Tuning a nanobody against an Aeropyrum prenyl synthase

The target is tritrans,polycis-undecaprenyl-diphosphate synthase (geranylgeranyl-diphosphate specific) from Aeropyrum, or possibly one domain of it.

Target sequence: MGQPRAIGIIPDGNRRWASLRGENLYIAYYTGYRNVKRILTYIRDFYPAIRSVYLYVLSRDNCSKRSRAELSILYRIMRRSIERDIAEIEKGGASLVIVGDINHPNLPDNIRESLAPYHFDMYLKKGSLPDGRRVVAGLCYDPFWEIEHYTPKTLPSRLLDEIDLVIRTGGEKRLSSFFPLLTRYAELYFIDKLWPDFTREDLDRAVQWFSTRRRPMGR

The binder is a nanobody of 119 residues, starting as: QVQLQESGGGLVQAGGSLRLSCAASGITSSNYLMAWYRQTPGKQRERIAIIHNNGSTGYVDSVKGRFTISRDDAKNTMYLQMNSLIPEDTAVYYCNLRIIEGQSSEDFWGRGTQVTVSS

Here is the predicted structure of the unmutated complex.
Amino acid sequence: MGQPRAIGIIPDGNRRWASLRGENLYIAYYTGYRNVKRILTYIRDFYPAIRSVYLYVLSRDNCSKRSRAELSILYRIMRRSIERDIAEIEKGGASLVIVGDINHPNLPDNIRESLAPYHFDMYLKKGSLPDGRRVVAGLCYDPFWEIEHYTPKTLPSRLLDEIDLVIRTGGEKRLSSFFPLLTRYAELYFIDKLWPDFTREDLDRAVQWFSTRRRPMGR
Amino acid sequence: QVQLQESGGGLVQAGGSLRLSCAASGITSSNYLMAWYRQTPGKQRERIAIIHNNGSTGYVDSVKGRFTISRDDAKNTMYLQMNSLIPEDTAVYYCNLRIIEGQSSEDFWGRGTQVTVSS
Repeated sequence: MGQPRAIGIIPDGNRRWASLRGENLYIAYYTGYRNVKRILTYIRDFYPAIRSVYLYVLSRDNCSKRSRAELSILYRIMRRSIERDIAEIEKGGASLVIVGDINHPNLPDNIRESLAPYHFDMYLKKGSLPDGRRVVAGLCYDPFWEIEHYTPKTLPSRLLDEIDLVIRTGGEKRLSSFFPLLTRYAELYFIDKLWPDFTREDLDRAVQWFSTRRRPMGR
Repeated sequence: QVQLQESGGGLVQAGGSLRLSCAASGITSSNYLMAWYRQTPGKQRERIAIIHNNGSTGYVDSVKGRFTISRDDAKNTMYLQMNSLIPEDTAVYYCNLRIIEGQSSEDFWGRGTQVTVSS
């Protein structure tokens, strides 16, 4: 059995992690953000066969339904870090691909402007997706939005790698609209740990678990 | 019981090469992974190279292109070829074996071998 070629990560539990510790939401989301960086670096270094990592940053429902105060915390972290993080991804030999409604009215203009060059639509306009490894971030993403915004030949879910393994932290055993067209044959690894507590060792165990799965893929 | 024994460490001048070996015994599972870690005084042990069941390898950025991990399954021995050594490579090097049992795993460690790179 082999390693997954594409993994999806749903890093849930940041708000609960903070609540259990008496910490504010800024600490929760910042700690979660730091852990995303740590895990991405770990995958880059030790799992080069993994070509695509999908991250569920925000669903479209999150962008619409979370308070402006909560969203402002997330956007503040993004504003302070986004250009540096993109540069690190690219120096590491990967490309960032943003999938989702970055024109959502609750997404600040400066975030939209910083991310627009890396949006799936920009790559589609240029005629090709990046070769090599990809970090795919779902930002204000919804599958019905995807189906309505693209043609059948131009869907992100048509043109991006199918996800082999989904890892979700936080104890919930559901996908919450995470790329349903890309997860059709994904192995689903649900763990009770909250995202800030998810370790590099936990990632190793998830990938090893995947390698033991029998995957007929419809056969 | 799984036992791991590192060998091949020593003193080498900058630009030189060393080959580390890790002999494994007592393995009762066919599903395991092997890795090399290193540790400098006052710092946490870090994984620097891994070899997966399918033979693919991975490296931390600081050793890519200079170090090569390999495995001889017939001898239950893992190797680390270290080329173009620099003083920053000075550390104790540890062999690691991880046995996989379903969704859990167990790590075994060697005692370590010292590598010293002089300038």

The site on the target has two patches. One joins the helical residues Y42, R44, D45 and F46 with the loop residues Q3, Y47, P48, A49 and R133. The other is a polar helix face made of E201, D204, R205 and Q208, near the strand residue Y189.

Every structure here is computed rather than measured, and so is every verdict on binding. Each step changes one binder residue in the working design, meaning the best so far. Numbering is sequential along each chain and follows no antibody scheme.

Step 1. Binder residue I100, in CDR3, rests against target Q208. If we introduce I100L, should we expect the binder to improve?

Prediction: No, expect no meaningful change. Leucine reaches target R205 as well as Q208, while binder K64 loses both a salt bridge to target D45 and an unfavorable approach to R44. These shifts may cancel, and I100 stays.

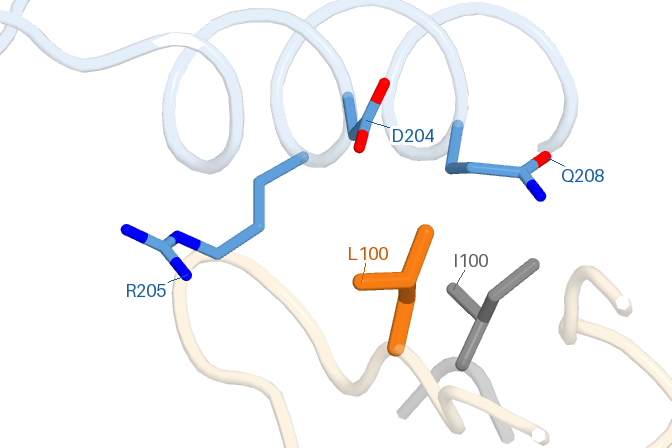
I100L beside target D204, R205 and Q208, with the old side chain gray, the new one orange and the target's residues blue. Throughout, dashed lines are the polar contacts of just the one model drawn; the discussion ignores those that don't recur across predictions.

Step 2. Binder L33, in CDR1, also lies against target Q208. True or false: L33H is expected to favor binding.

Prediction: False; it would disfavor binding. The variant cannot be placed reliably on the target, so there are no contacts to explain the decline. Histidine may be too polar or the wrong shape here. L33 stays.

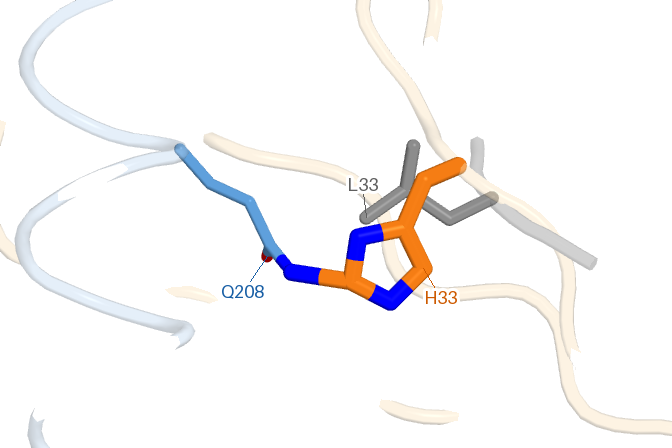
L33H shown with target Q208.

Step 3. Binder G58, in CDR2, only grazes target D45, F46 and P48. Is G58S better, worse or the same as the working design?

Prediction: Much worse, with no dependable model of the complex. Glycine may be needed because there is little room for a side chain, or because it permits an unusual backbone shape. G58 stays.

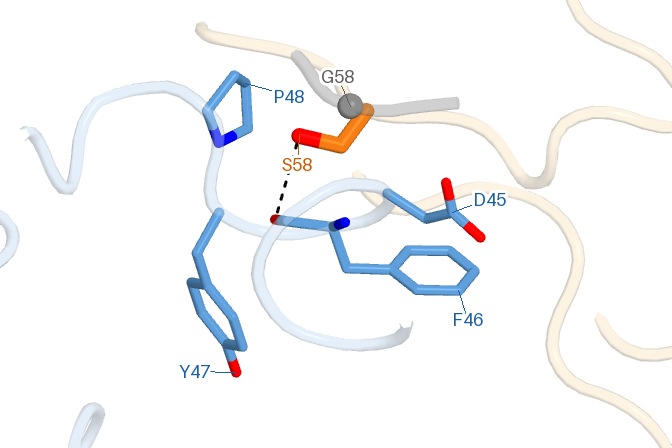
G58S shown with target D45, F46, Y47 and P48.

Step 4. Binder I100 still leans on target Q208. Does I100V improve predicted binding, or is it a liability?

Prediction: Neither; it's neutral. Valine keeps the contact with target Q208, suggesting that isoleucine's extra carbon adds little in this arrangement. The working design keeps I100.

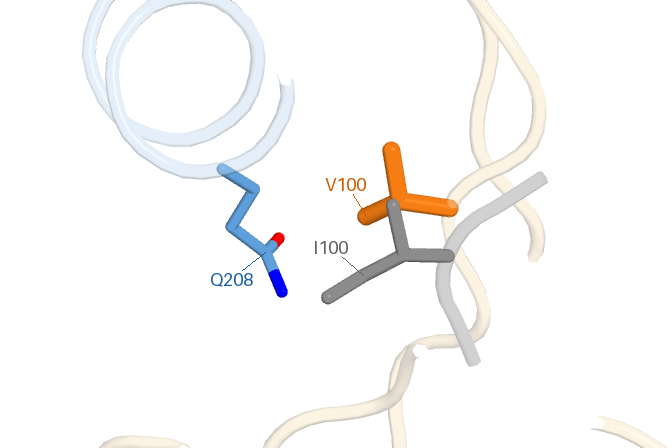
I100V beside target Q208.

Step 5. Binder S105, in CDR3, touches target R205. Claim: S105I and the working design are modelled to bind about equally. True or false?

Prediction: False; the variant is expected to bind far better. Isoleucine lies against both E201 and R205 of the target, probably covering the nonpolar stems of these charged side chains. Elsewhere, binder V60 meets target F46, binder I100 meets target D204, and binder D61 forms a salt bridge with target R44. Binder L33 leaves target Q208, and binder K64 leaves target R44 and D45. The gain may therefore reflect a wider resettling too. S105I joins the working design.

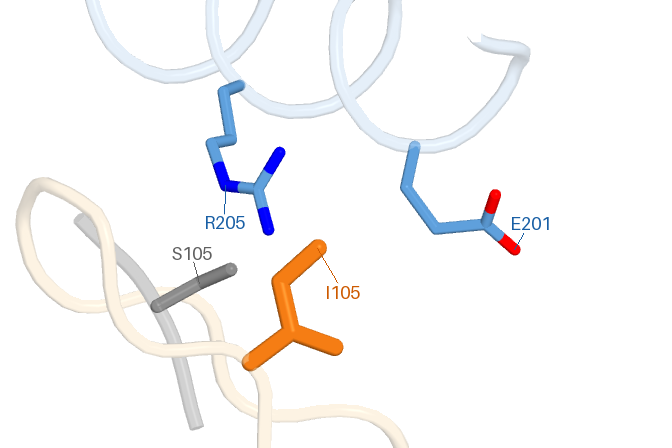
S105I beside target E201 and R205.

Step 6. Binder I100 now spans target D204, R205 and Q208. True or false: in this new setting, I100V weakens predicted binding.

Prediction: True, it becomes much weaker, and no reliable placement emerges. The same change is neutral in step 4, so isoleucine's extra carbon plausibly matters once the residue fits more closely against the helix. A verdict on a change depends on the design around it. I100 stays.

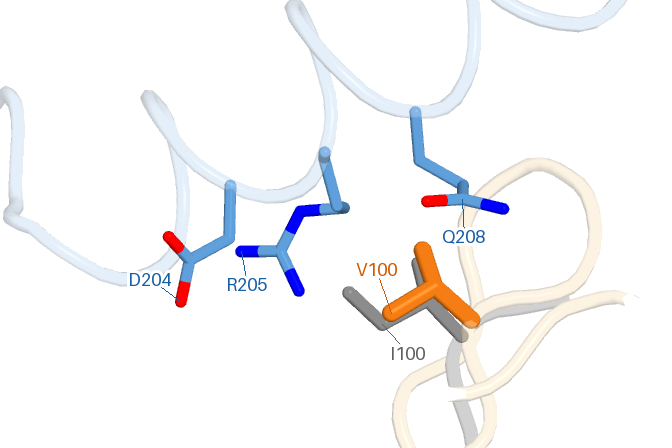
I100V shown with target D204, R205 and Q208.

Step 7. Binder Q103, in CDR3, makes a backbone hydrogen bond to target R205. Should we expect Q103R to improve the binder?

Prediction: No, expect a decline. The hydrogen bond survives, so the contacts do not explain the result. One possibility is that added positive charge is unwelcome near target R205. Q103 stays.

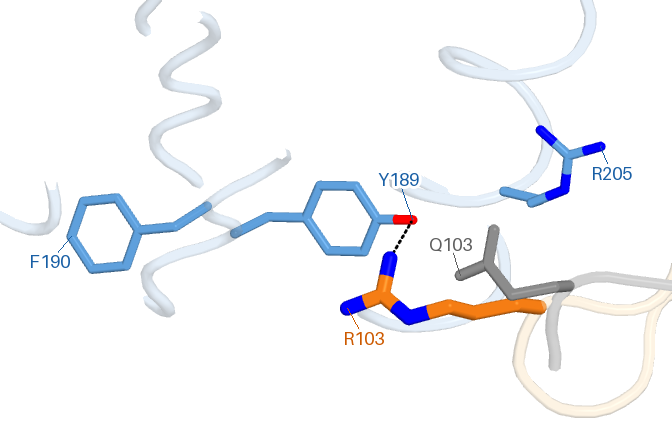
Q103R with target Y189, F190 and R205.

Step 8. Binder I50, in CDR2, sits against target F46. True or false: I50V is expected to favor binding.

Prediction: True. Valine keeps the same partner and gains no other, so the contacts offer no clear reason. The smaller side chain may simply fit more comfortably beside the aromatic ring. I50V is carried forward.

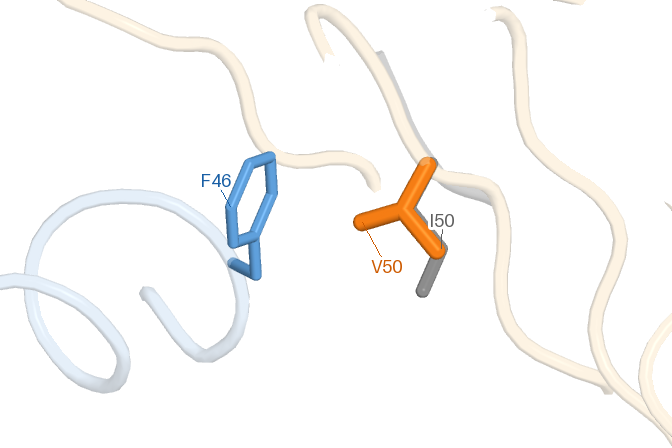
I50V beside target F46.

Step 9. Binder S56, also in CDR2, makes only glancing contact with target Q3, P48 and A49. Is S56V better, worse or the same?

Prediction: Better. Valine settles against target P48 and A49. Proline and alanine offer a small nonpolar surface, which likely suits valine's methyl groups more than serine's hydroxyl. S56V joins the working design.

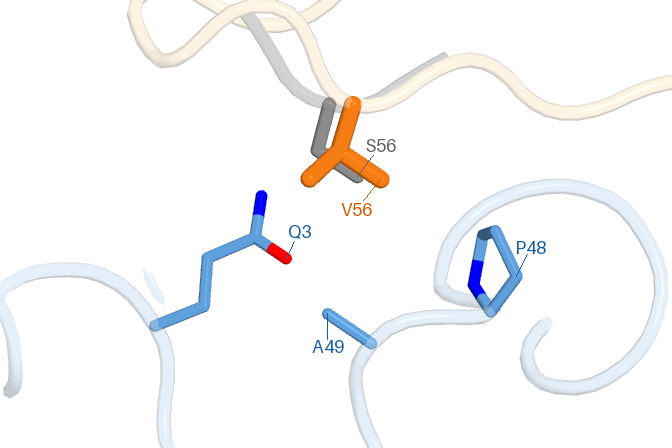
S56V with target Q3, P48 and A49.

Step 10. Binder R98, in CDR3, lies along target E201 and forms salt bridges with both E201 and D204. Does R98F improve modelled binding, or is it a liability?

Prediction: It's a serious liability. The ring finds target D204, R205 and Q208, but the salt bridges are gone. Binder N31 trades target Q208 for a hydrogen bond to S211, binder I100 gains target T212, and binder V56 and V60 lose target A49 and F46, respectively. The new packing apparently cannot replace the charge pairing. R98 stays.

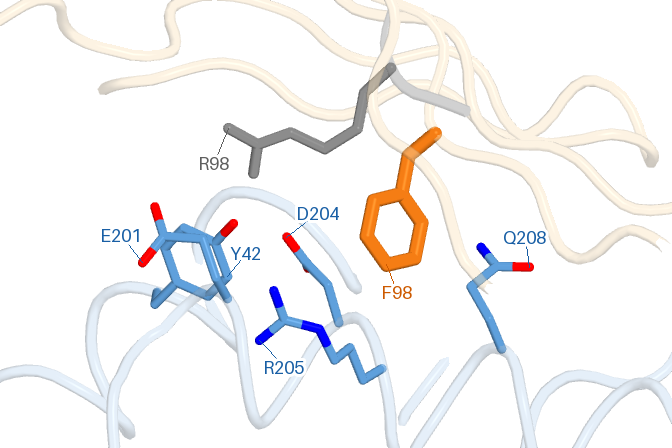
R98F with target Y42, E201, D204, R205 and Q208.

Step 11. Binder R98 still pairs with target E201 and D204. Claim: R98Y, which brings a ring with a hydroxyl, leaves predicted binding about equal. True or false?

Prediction: False; the variant is expected to bind far worse. Tyrosine hardly reaches the acidic residues, and binder N31, V56 and V60 lose their packing against target Q208, A49 and F46, respectively. A hydroxyl seems a poor substitute for a positive charge. R98 stays.

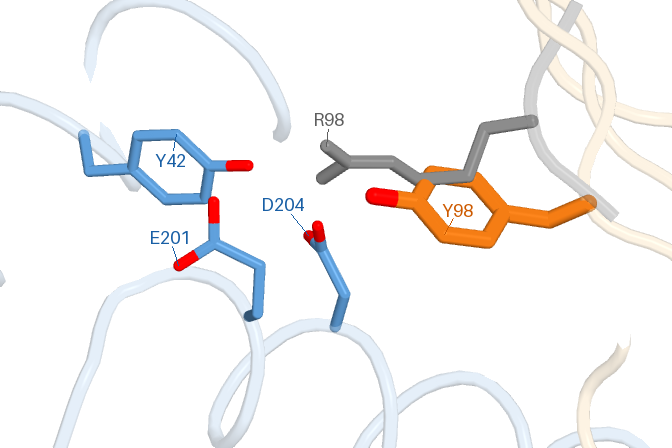
R98Y with target Y42, E201 and D204.

Step 12. Binder I105 covers target E201 and R205. True or false: I105S, a return to the starting residue, weakens predicted binding.

Prediction: True, it becomes much weaker. Serine touches target R205 but not E201. Binder V60 also loses target F46, and binder I100 loses target D204. Both contacts appear with isoleucine in step 5, which supports the idea that it helps seat the wider interface. I105 stays.

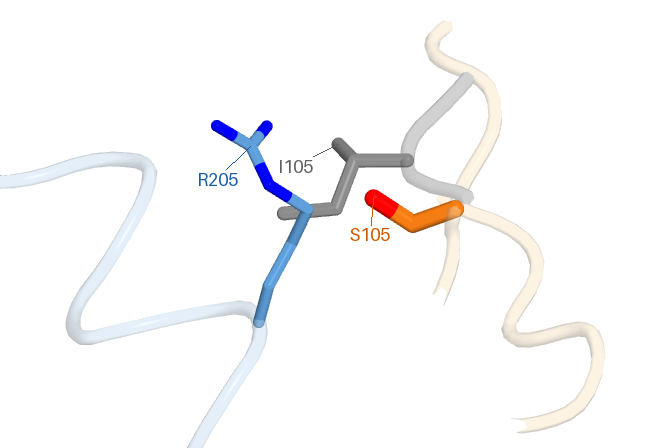
I105S beside target R205, with the old binder laid onto the new pose.

Step 13. R98M puts a long, flexible, uncharged side chain where binder R98 bridges target E201 and D204. Should we expect an improvement?

Prediction: No, expect a steep decline. Methionine only brushes target D204. Binder I100 loses target D204 and R205, and binder Q103 loses its hydrogen bond to target R205. With aromatic and flexible replacements all faring badly, the missing charge is the likeliest common cause. R98 stays.

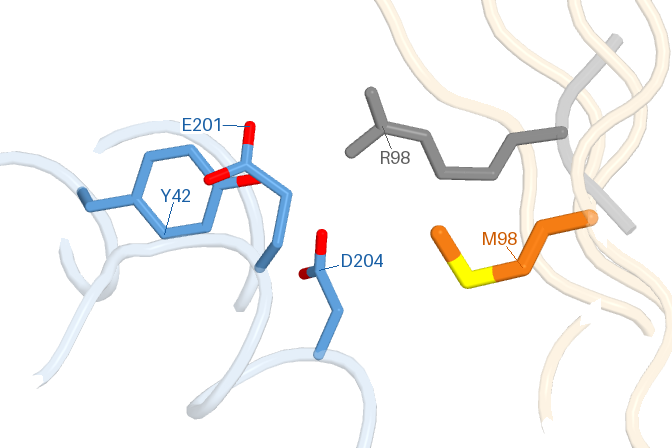
R98M with target Y42, E201 and D204.

Step 14. Binder N31, in CDR1, rests against target Q208 and forms a hydrogen bond with it. True or false: N31Y is expected to favor binding.

Prediction: False; binding would be essentially unaffected. Tyrosine keeps the packing without the hydrogen bond, and binder R47, in the framework, gains packing against target Y42. That hydrogen bond may be worth little, or its loss may be offset. N31 stays.

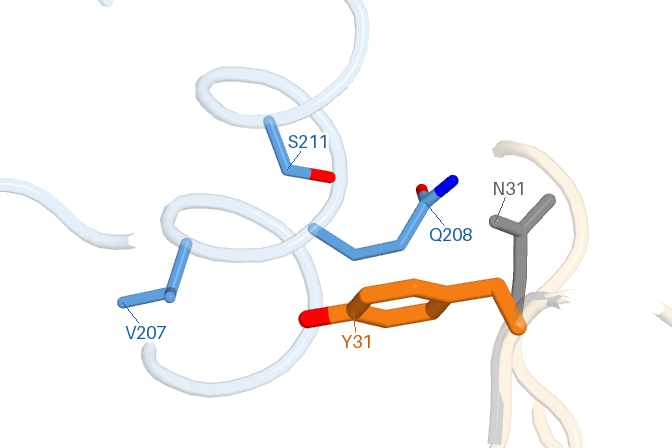
N31Y with target V207, Q208 and S211.

Step 15. Binder G102, in CDR3, is just within reach of target R205. Is G102S better, worse or the same?

Prediction: About the same. Serine likewise only skims target R205. Binder R47 gains packing against target Y42, while binder V56 loses target A49 and binder Q103 loses its hydrogen bond to target R205. Unlike binder position 58, this spot seems to have room for a small side chain. G102 stays.

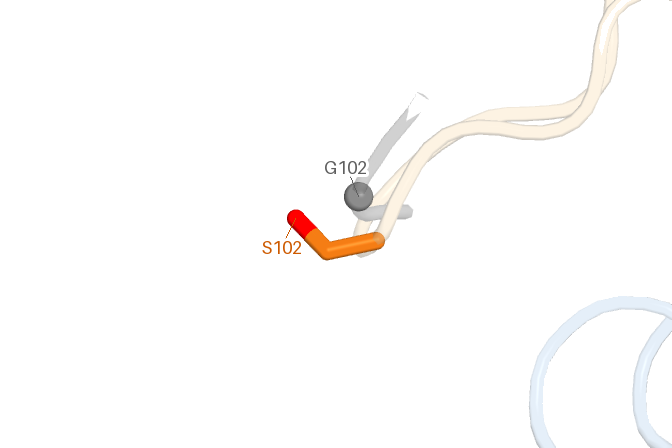
G102S, with no target residue close enough to be drawn.

Step 16. Binder N31 retains its packing and hydrogen bond with target Q208. Does N31T improve predicted binding, or is it a liability?

Prediction: Neither; it's neutral. Like tyrosine, threonine touches target Q208 without the hydrogen bond, again suggesting that the bond is dispensable. N31 stays.

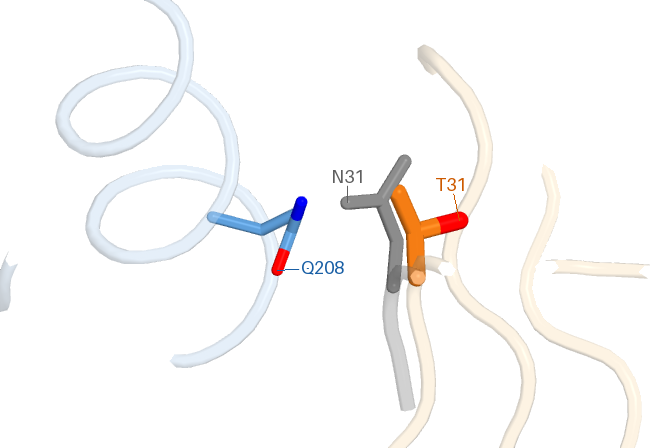
N31T beside target Q208.

The best design overall is I50V/S56V/S105I. It has a confidently modelled interface and is predicted to bind far better than the starting nanobody.

Final sequence: QVQLQESGGGLVQAGGSLRLSCAASGITSSNYLMAWYRQTPGKQRERIAVIHNNGVTGYVDSVKGRFTISRDDAKNTMYLQMNSLIPEDTAVYYCNLRIIEGQSIEDFWGRGTQVTVSS

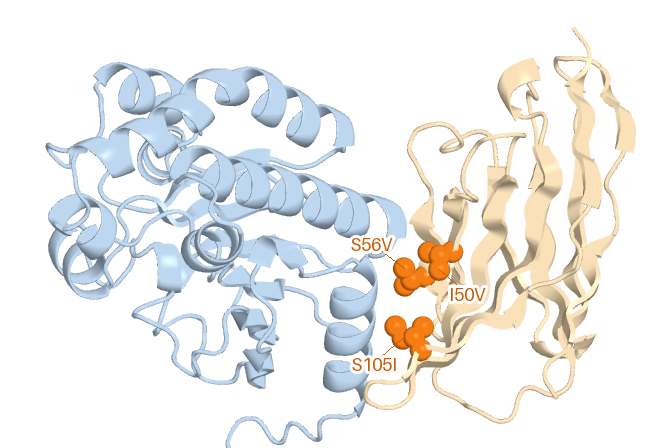
The final complex, with the target pale blue, the binder pale orange and the side chains of I50V/S56V/S105I as orange spheres.

So what does this target want? On its polar helix, the predictions favor a binder that combines charge pairing with nonpolar packing. That means arginine at binder position 98 for target E201 and D204, isoleucine at 105 across target E201 and R205, and isoleucine at 100 along target D204, R205 and Q208.

On the other patch they favor compact side chains: valine at binder position 50 against target F46, valine at 56 against target P48 and A49, and glycine at 58. Binder R47, H52 and Y59 supply modelled hydrogen bonds here and V60 adds packing, though no step tests them. Binder positions 31 and 102 tolerate the changes tried.

The predictions argue against removing the binder's charge at 98, adding arginine at 103, or placing histidine at 33 or serine at 58. They also disfavor shrinking I105 to serine or, once I105 is present, shortening I100 to valine.